Engineer: The target is a bacterial DUF2442 domain-containing protein: MSILIQNEPLAYDIKFNDDELMVFLKDGRTLNVPLVWYPSLENATKEELENYELLGDGEGIHWIDLDEDLSIKGFFQGIPMSEGEVA

The starting nanobody is: DVQLVESGGGLVQPGGSLRLSCAASGRTFDNGTMGWFRQAPGKEREFIGAIVVRLAVTVYALSEYGRFTISRDNSKNTLYLQMNSLRPEDTAVYYCAAVVFLGDDSDNYDEYWGQGTLVTVSS

In silico complex, binder last:
Amino acid sequence: MSILIQNEPLAYDIKFNDDELMVFLKDGRTLNVPLVWYPSLENATKEELENYELLGDGEGIHWIDLDEDLSIKGFFQGIPMSEGEVA
Amino acid sequence: DVQLVESGGGLVQPGGSLRLSCAASGRTFDNGTMGWFRQAPGKEREFIGAIVVRLAVTVYALSEYGRFTISRDNSKNTLYLQMNSLRPEDTAVYYCAAVVFLGDDSDNYDEYWGQGTLVTVSS
Repeated sequence: MSILIQNEPLAYDIKFNDDELMVFLKDGRTLNVPLVWYPSLENATKEELENYELLGDGEGIHWIDLDEDLSIKGFFQGIPMSEGEVA
Repeated sequence: DVQLVESGGGLVQPGGSLRLSCAASGRTFDNGTMGWFRQAPGKEREFIGAIVVRLAVTVYALSEYGRFTISRDNSKNTLYLQMNSLRPEDTAVYYCAAVVFLGDDSDNYDEYWGQGTLVTVSS
């Protein structure tokens, strides 16, 4: 089983800047996610981005003002927000 | 099938730099993940980092002050590992690996490994 594909990659914190979402995983890994592929996040205000909560012990991120959910597993699979929402 | 071939390993002095390449051949893919691992003598293989091919999401196991950088040239289907400020403890066989999704289901994938390239850091 590849460490690159985990059934339960769990986040404990996130940070962001103008270009990237940084996801800190409980196992010590750090993901760097380009915001350009996630239009709801890229177009959000700083206040909207800061208003989030972690779901399912870190399986996902919910942005309250944006009503958007993203899974950490989805980042490893390369699923952009537009394709993930359609599915 | 995908075949992975690493290159760029060799002997380097402490403080030096190397750039490893991993050429993927066979079929090209734009859906999956490519990454680097290493295995030092007598130790378990350890994850260095990876890049998700489609969205360029990068994953690093340890952020040792940016000494290692992963990048990919989409036009050549080639993964790179830039290693700077090398130390004797970085001596290892470096492996390229790839995961290629066979559909939209994350449980349905192929995994490929290169043969490895030896990096020796010694004064």

Analyst: Each effect rests on how a model rates the interface, so structures and outcomes alike are computed, not measured.

Engineer: With residues numbered sequentially, the first step is L55D in CDR2. Binder L55 lies against target W37, G78, I79 and P80, with a backbone hydrogen bond to W37. Would this variant lose grip?

Analyst: Yes, its predicted grip loosens sharply, and no reliable pose emerges. A charged carboxylate probably pays heavily for shedding water against this nonpolar patch.

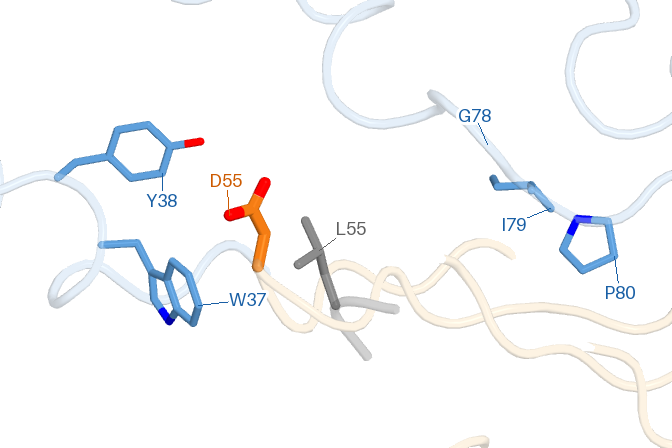
L55D beside target W37, Y38 and G78 to P80, with the old side chain gray, the new one orange and target residues blue. Only one of the repeated predictions is pictured each time, with dashes for its possible hydrogen bonds; the text follows the consensus of the predictions, so the two can differ.

Engineer: In the binder's CDR3, E111 hydrogen-bonds to target S2. After E111L, how well does it bind?

Analyst: Much less well, by prediction, and its placement becomes uncertain. Leucine's side chain cannot accept that hydrogen bond, which may explain the loss.

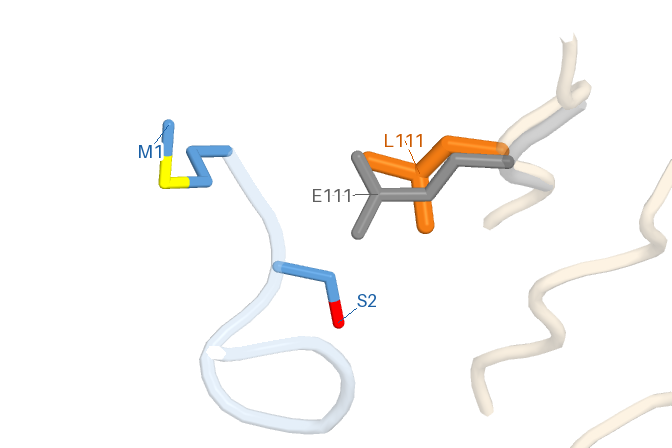
E111L laid onto the earlier design's pose, near target M1 and S2.

Engineer: Binder F101, also in CDR3, touches target I5 and Q77. Should I expect F101L to leave binding intact, or change it?

Analyst: Expect it to stay intact. Leucine only grazes target I5, suggesting that the ring's contacts contribute little here.

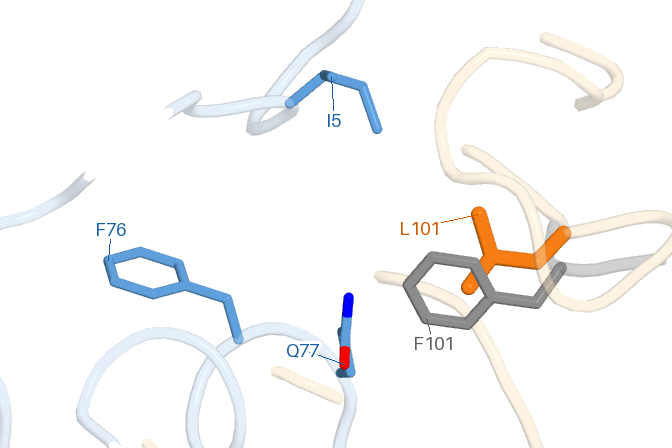
F101L with target I5, F76 and Q77.

Engineer: Binder T58 in CDR2 pairs backbones with target N32 and makes another hydrogen bond to it. Is T58S predicted to improve on the incumbent, still the starting design?

Analyst: No, it is a large predicted setback, with no dependable pose. Serine keeps the hydroxyl but lacks threonine's branching, which may hold the backbone extended for pairing.

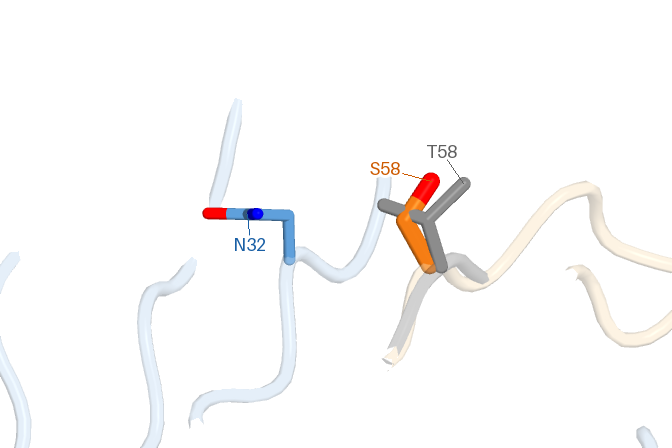
T58S beside target N32.

Engineer: Binder V52 in CDR2 rests on target F76. Does V52T make binding less effective?

Analyst: Yes, less effective in the model. Threonine still meets target F76 and adds G78, but its hydroxyl probably suits this greasy spot less than valine's methyl.

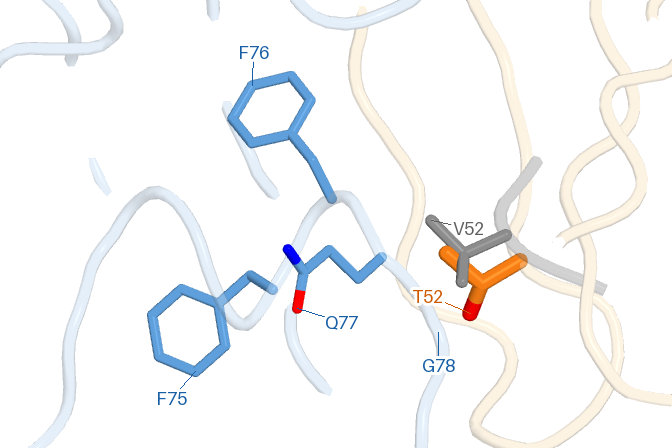
V52T with target F75 through G78.

Engineer: V52A instead shortens that valine facing target F76. Would the binder lose grip?

Analyst: Yes, its computed grip loosens greatly, leaving no trustworthy pose. Taken with threonine, this suggests the position needs both bulk and nonpolar character.

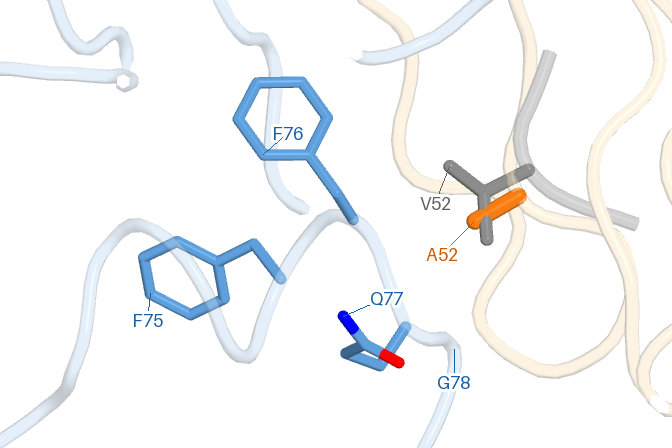
V52A with target F75 through G78.

Engineer: Binder A56 in CDR2 just brushes target N32 and P34. After A56I, how well does it bind?

Analyst: Less well than before, the model predicts. Isoleucine skims those residues and target W37, so its bulk buys no firm packing. The contacts don't explain the decline itself.

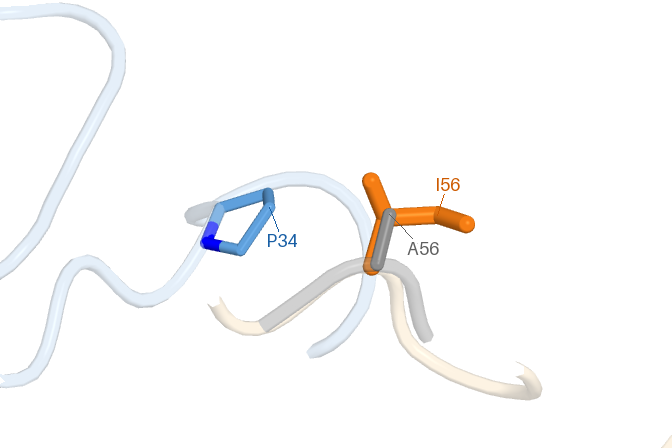
A56I near target P34.

Engineer: T58N replaces the binder threonine that hydrogen-bonds to target N32. Should I expect binding to stay intact, or change?

Analyst: Expect a change for the worse, with the pose unresolved. Asparagine, like serine, is polar but unbranched at the beta carbon, again suggesting that threonine's shape matters.

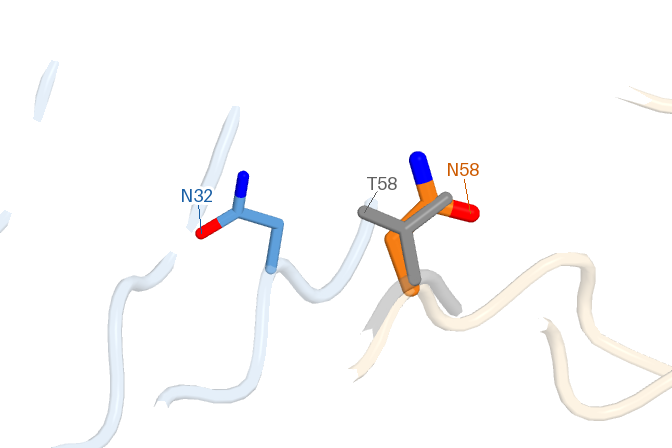
T58N beside target N32.

Engineer: F101I removes the binder ring that touches target I5 and Q77. Is it predicted to beat the incumbent?

Analyst: No, they come out roughly equal. Isoleucine makes no lasting target contact, so the ring again looks dispensable in this design. The incumbent stays.

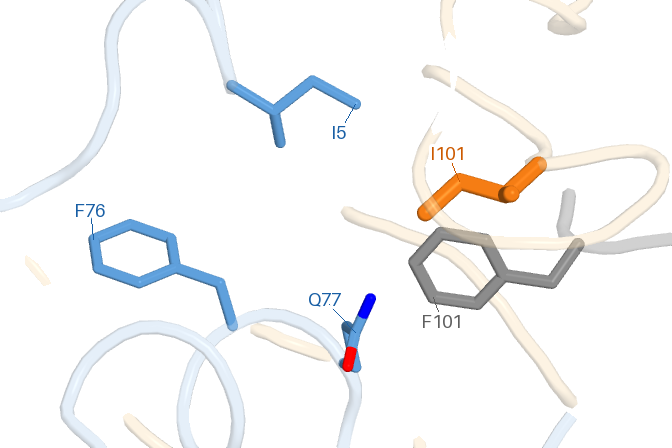
F101I with target I5, F76 and Q77.

Engineer: Binder V57 in CDR2 contacts target V33. Does V57I make binding less effective?

Analyst: No, it is predicted to be more effective, and becomes the incumbent. Isoleucine keeps target V33 and reaches L31 and F75. Its extra carbon probably fills nonpolar space between the target's strand and helix.

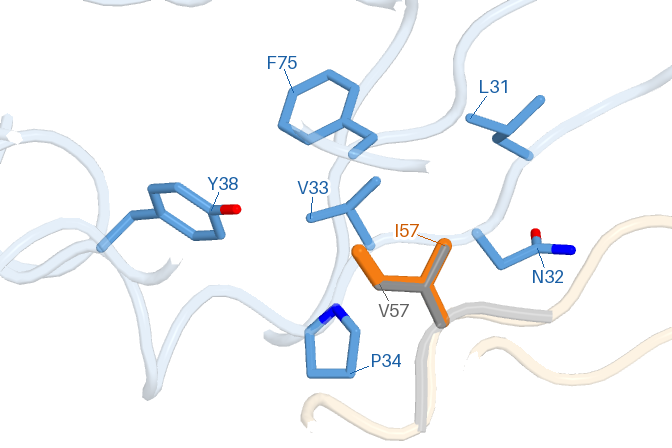
V57I among target L31 to P34, Y38 and F75.

Engineer: In this incumbent, binder L55 touches target W37, G78 and P80, with its backbone bonded to W37. Would L55F lose grip?

Analyst: Yes, the modelled grip loosens. Phenylalanine keeps the same contacts, so they offer no explanation. A flat, rigid ring may simply fit less comfortably than leucine.

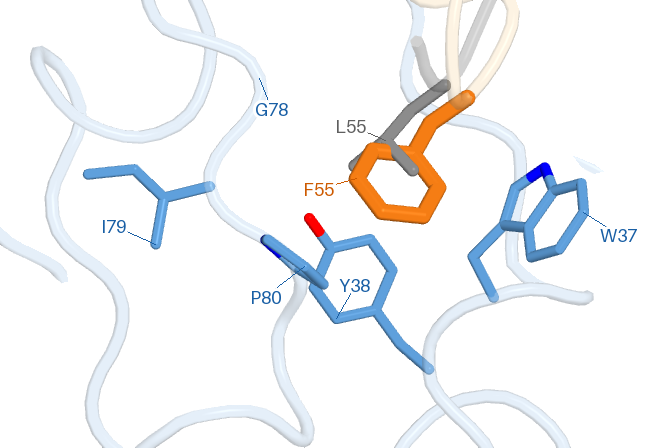
L55F beside target W37, Y38 and G78 to P80.

Engineer: Binder S106 in CDR3 sits against target Q77. After S106Q, how well does it bind?

Analyst: About as well as before, by prediction, so the incumbent stays. Glutamine still meets only target Q77, while binder V99 picks up target I5. Length alone apparently adds little.

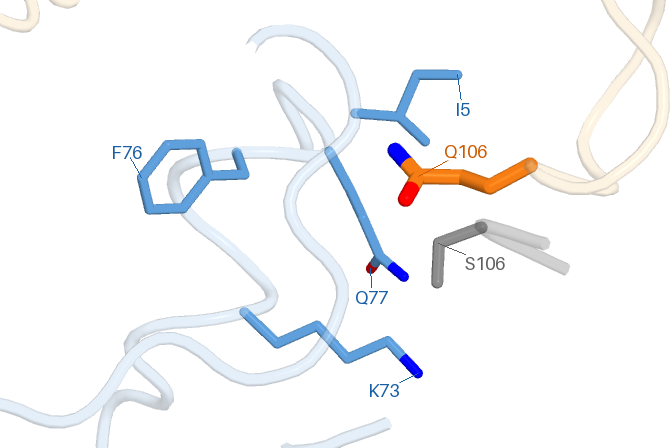
S106Q with target I5, K73, F76 and Q77.

Engineer: S106Y replaces that same serine beside target Q77. Should I expect binding to stay intact, or change?

Analyst: Expect a change for the better, and S106Y joins V57I in the incumbent. Tyrosine hydrogen-bonds to the backbone of target I5 and Q6 and lies against I5, P9, K73 and Q77. Its ring probably bridges the target's N-terminal loop and helix while positioning the hydroxyl. Binder T33 gains a hydrogen bond to target F76's backbone, binder F101 replaces V59 against F76, and binder V99 meets target I5.

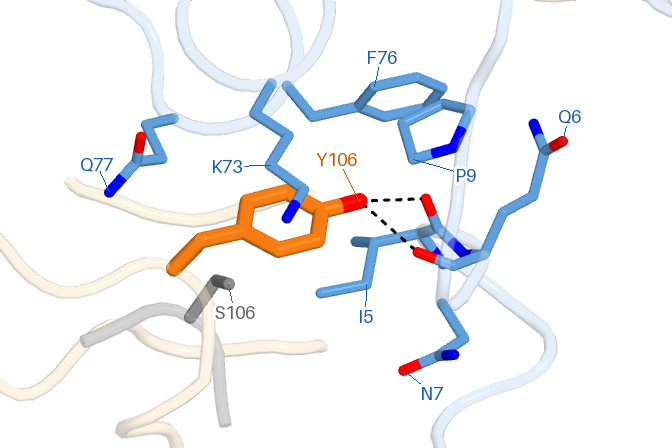
S106Y among target I5 to N7, P9, K73, F76 and Q77.

Engineer: Binder G103 in CDR3 scarcely reaches target Q77. Is G103S predicted to improve on the incumbent?

Analyst: No, it falls behind. Serine finds no stable target contact. Binder D104 loses its backbone bond to target Q77, and binder T33 and F101 let go of target F76, although binder F47, V59 and L62 gain contacts. Glycine may permit a loop shape that serine disfavors.

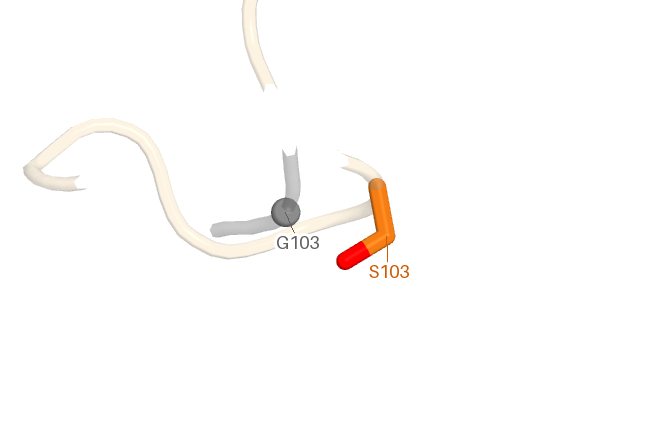
G103S with the old binder laid onto the new pose and no target residue close enough to draw.

Engineer: Binder Y109 in CDR3 touches target S2 and I5 and hydrogen-bonds to S2's backbone. Does Y109W make binding less effective?

Analyst: Yes, less effective as modelled. Tryptophan retains only target I5. Despite some new packing elsewhere, the same binder T33, F101 and D104 contacts disappear. Tyrosine's hydroxyl probably helps anchor the loop.

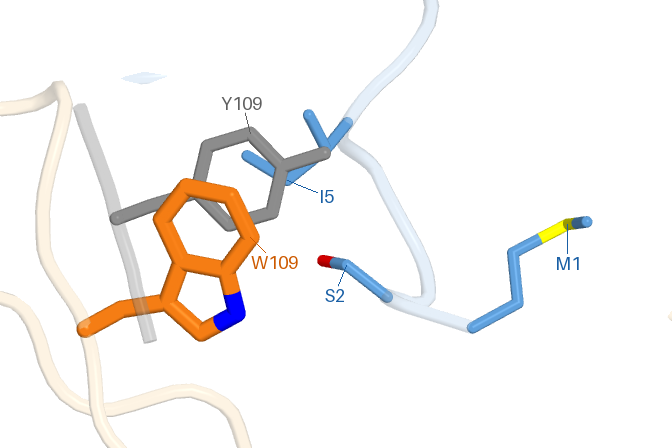
Y109W near target M1, S2 and I5.

Engineer: Binder Y106 bonds to the backbone of target I5 and Q6 and touches I5, P9, K73 and Q77. Would Y106F lose grip?

Analyst: Yes, its predicted grip loosens. Phenylalanine keeps only target Q77, and binder T33 and F101 also lose contacts. Since only the hydroxyl is removed, its hydrogen bonds likely seat the ring.

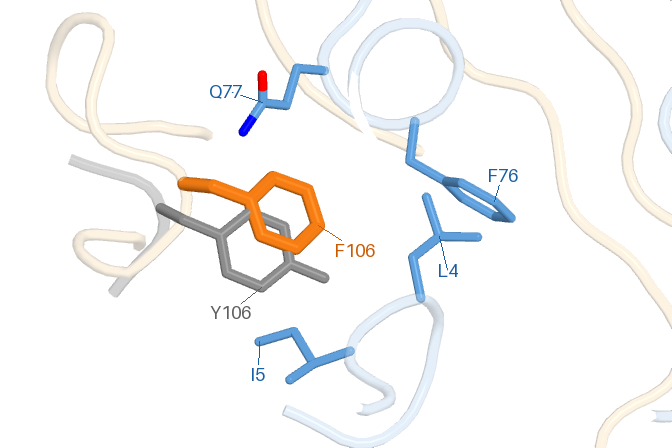
Y106F with the old binder laid onto the new pose, near target L4, I5, F76 and Q77.

Engineer: Binder T33 in CDR1 rests on target L4 and hydrogen-bonds to F76's backbone. After T33V, how well does it bind?

Analyst: Better than before, the model predicts, and the incumbent takes on T33V. Valine gives up the hydrogen bond but contacts both target L4 and I5. A similarly shaped, wholly nonpolar side chain probably suits those neighbors better.

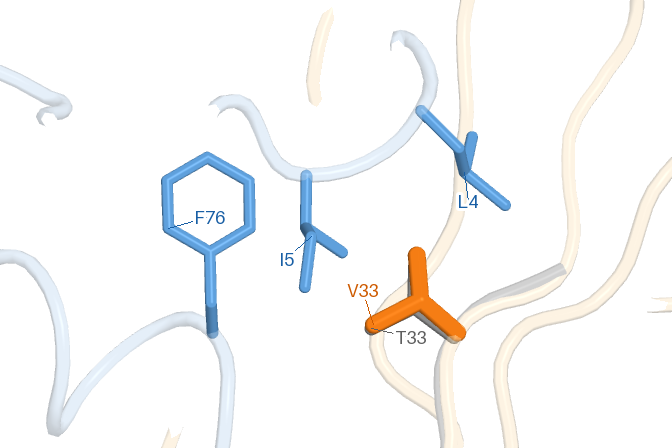
T33V with target L4, I5 and F76.

Engineer: Binder Y106 now touches target F76 as well as I5, P9, K73 and Q77, and keeps its hydrogen bonds. Should I expect Y106E to leave binding intact, or change it?

Analyst: Expect a change for the worse. Glutamate forms a salt bridge with target K73 and touches Q77, but loses the bonds to the target backbone. Binder V33, F101 and E111 each shed a contact too. The charge pair apparently cannot replace tyrosine's ring and hydroxyl.

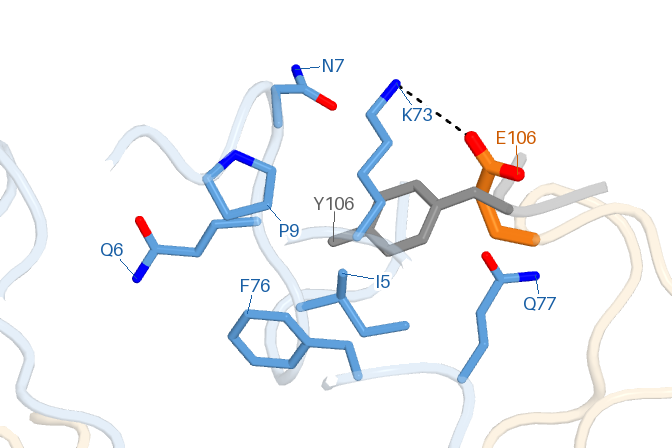
Y106E among target I5 to N7, P9, K73, F76 and Q77.

Engineer: Which design ranks highest overall?

Analyst: T33V+V57I+S106Y, which has a confidently modelled interface and is predicted to bind far better than the start: DVQLVESGGGLVQPGGSLRLSCAASGRTFDNGVMGWFRQAPGKEREFIGAIVVRLAITVYALSEYGRFTISRDNSKNTLYLQMNSLRPEDTAVYYCAAVVFLGDDYDNYDEYWGQGTLVTVSS

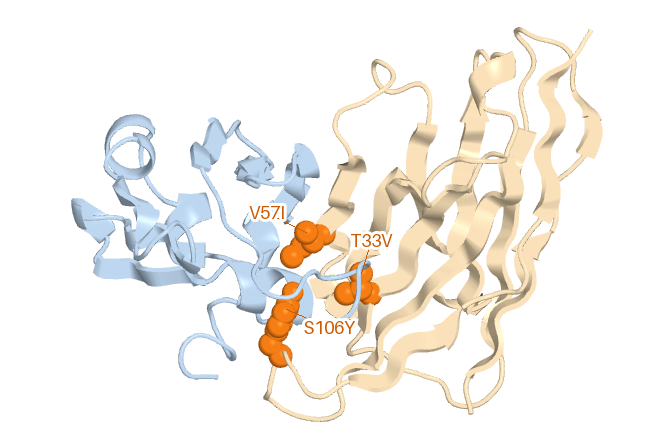
The final complex, with the target pale blue, the binder pale orange and the T33V+V57I+S106Y side chains as orange spheres.

Engineer: What does this target want from a binder?

Analyst: The predictions favor well-fitted aliphatic side chains: binder V33 on target L4 and I5, binder V52 on target F76, binder L55 by target W37 and P80, and binder I57 against target L31, V33 and F75. They also favor precisely placed hydrogen bonds, from binder T58 to target N32, from binder Y106 to the backbone of target I5 and Q6, and from binder Y109 and E111 to target S2.

On the binder, position 101 tolerates leucine or isoleucine, at least in the starting design. The predictions argue against a smaller or polar residue at 52, aspartate or phenylalanine at 55, isoleucine at 56, losing the branch at 58, and serine at 103. They also disfavor giving up the hydrogen bonds at 106, 109 and 111, even for a larger ring or a salt bridge.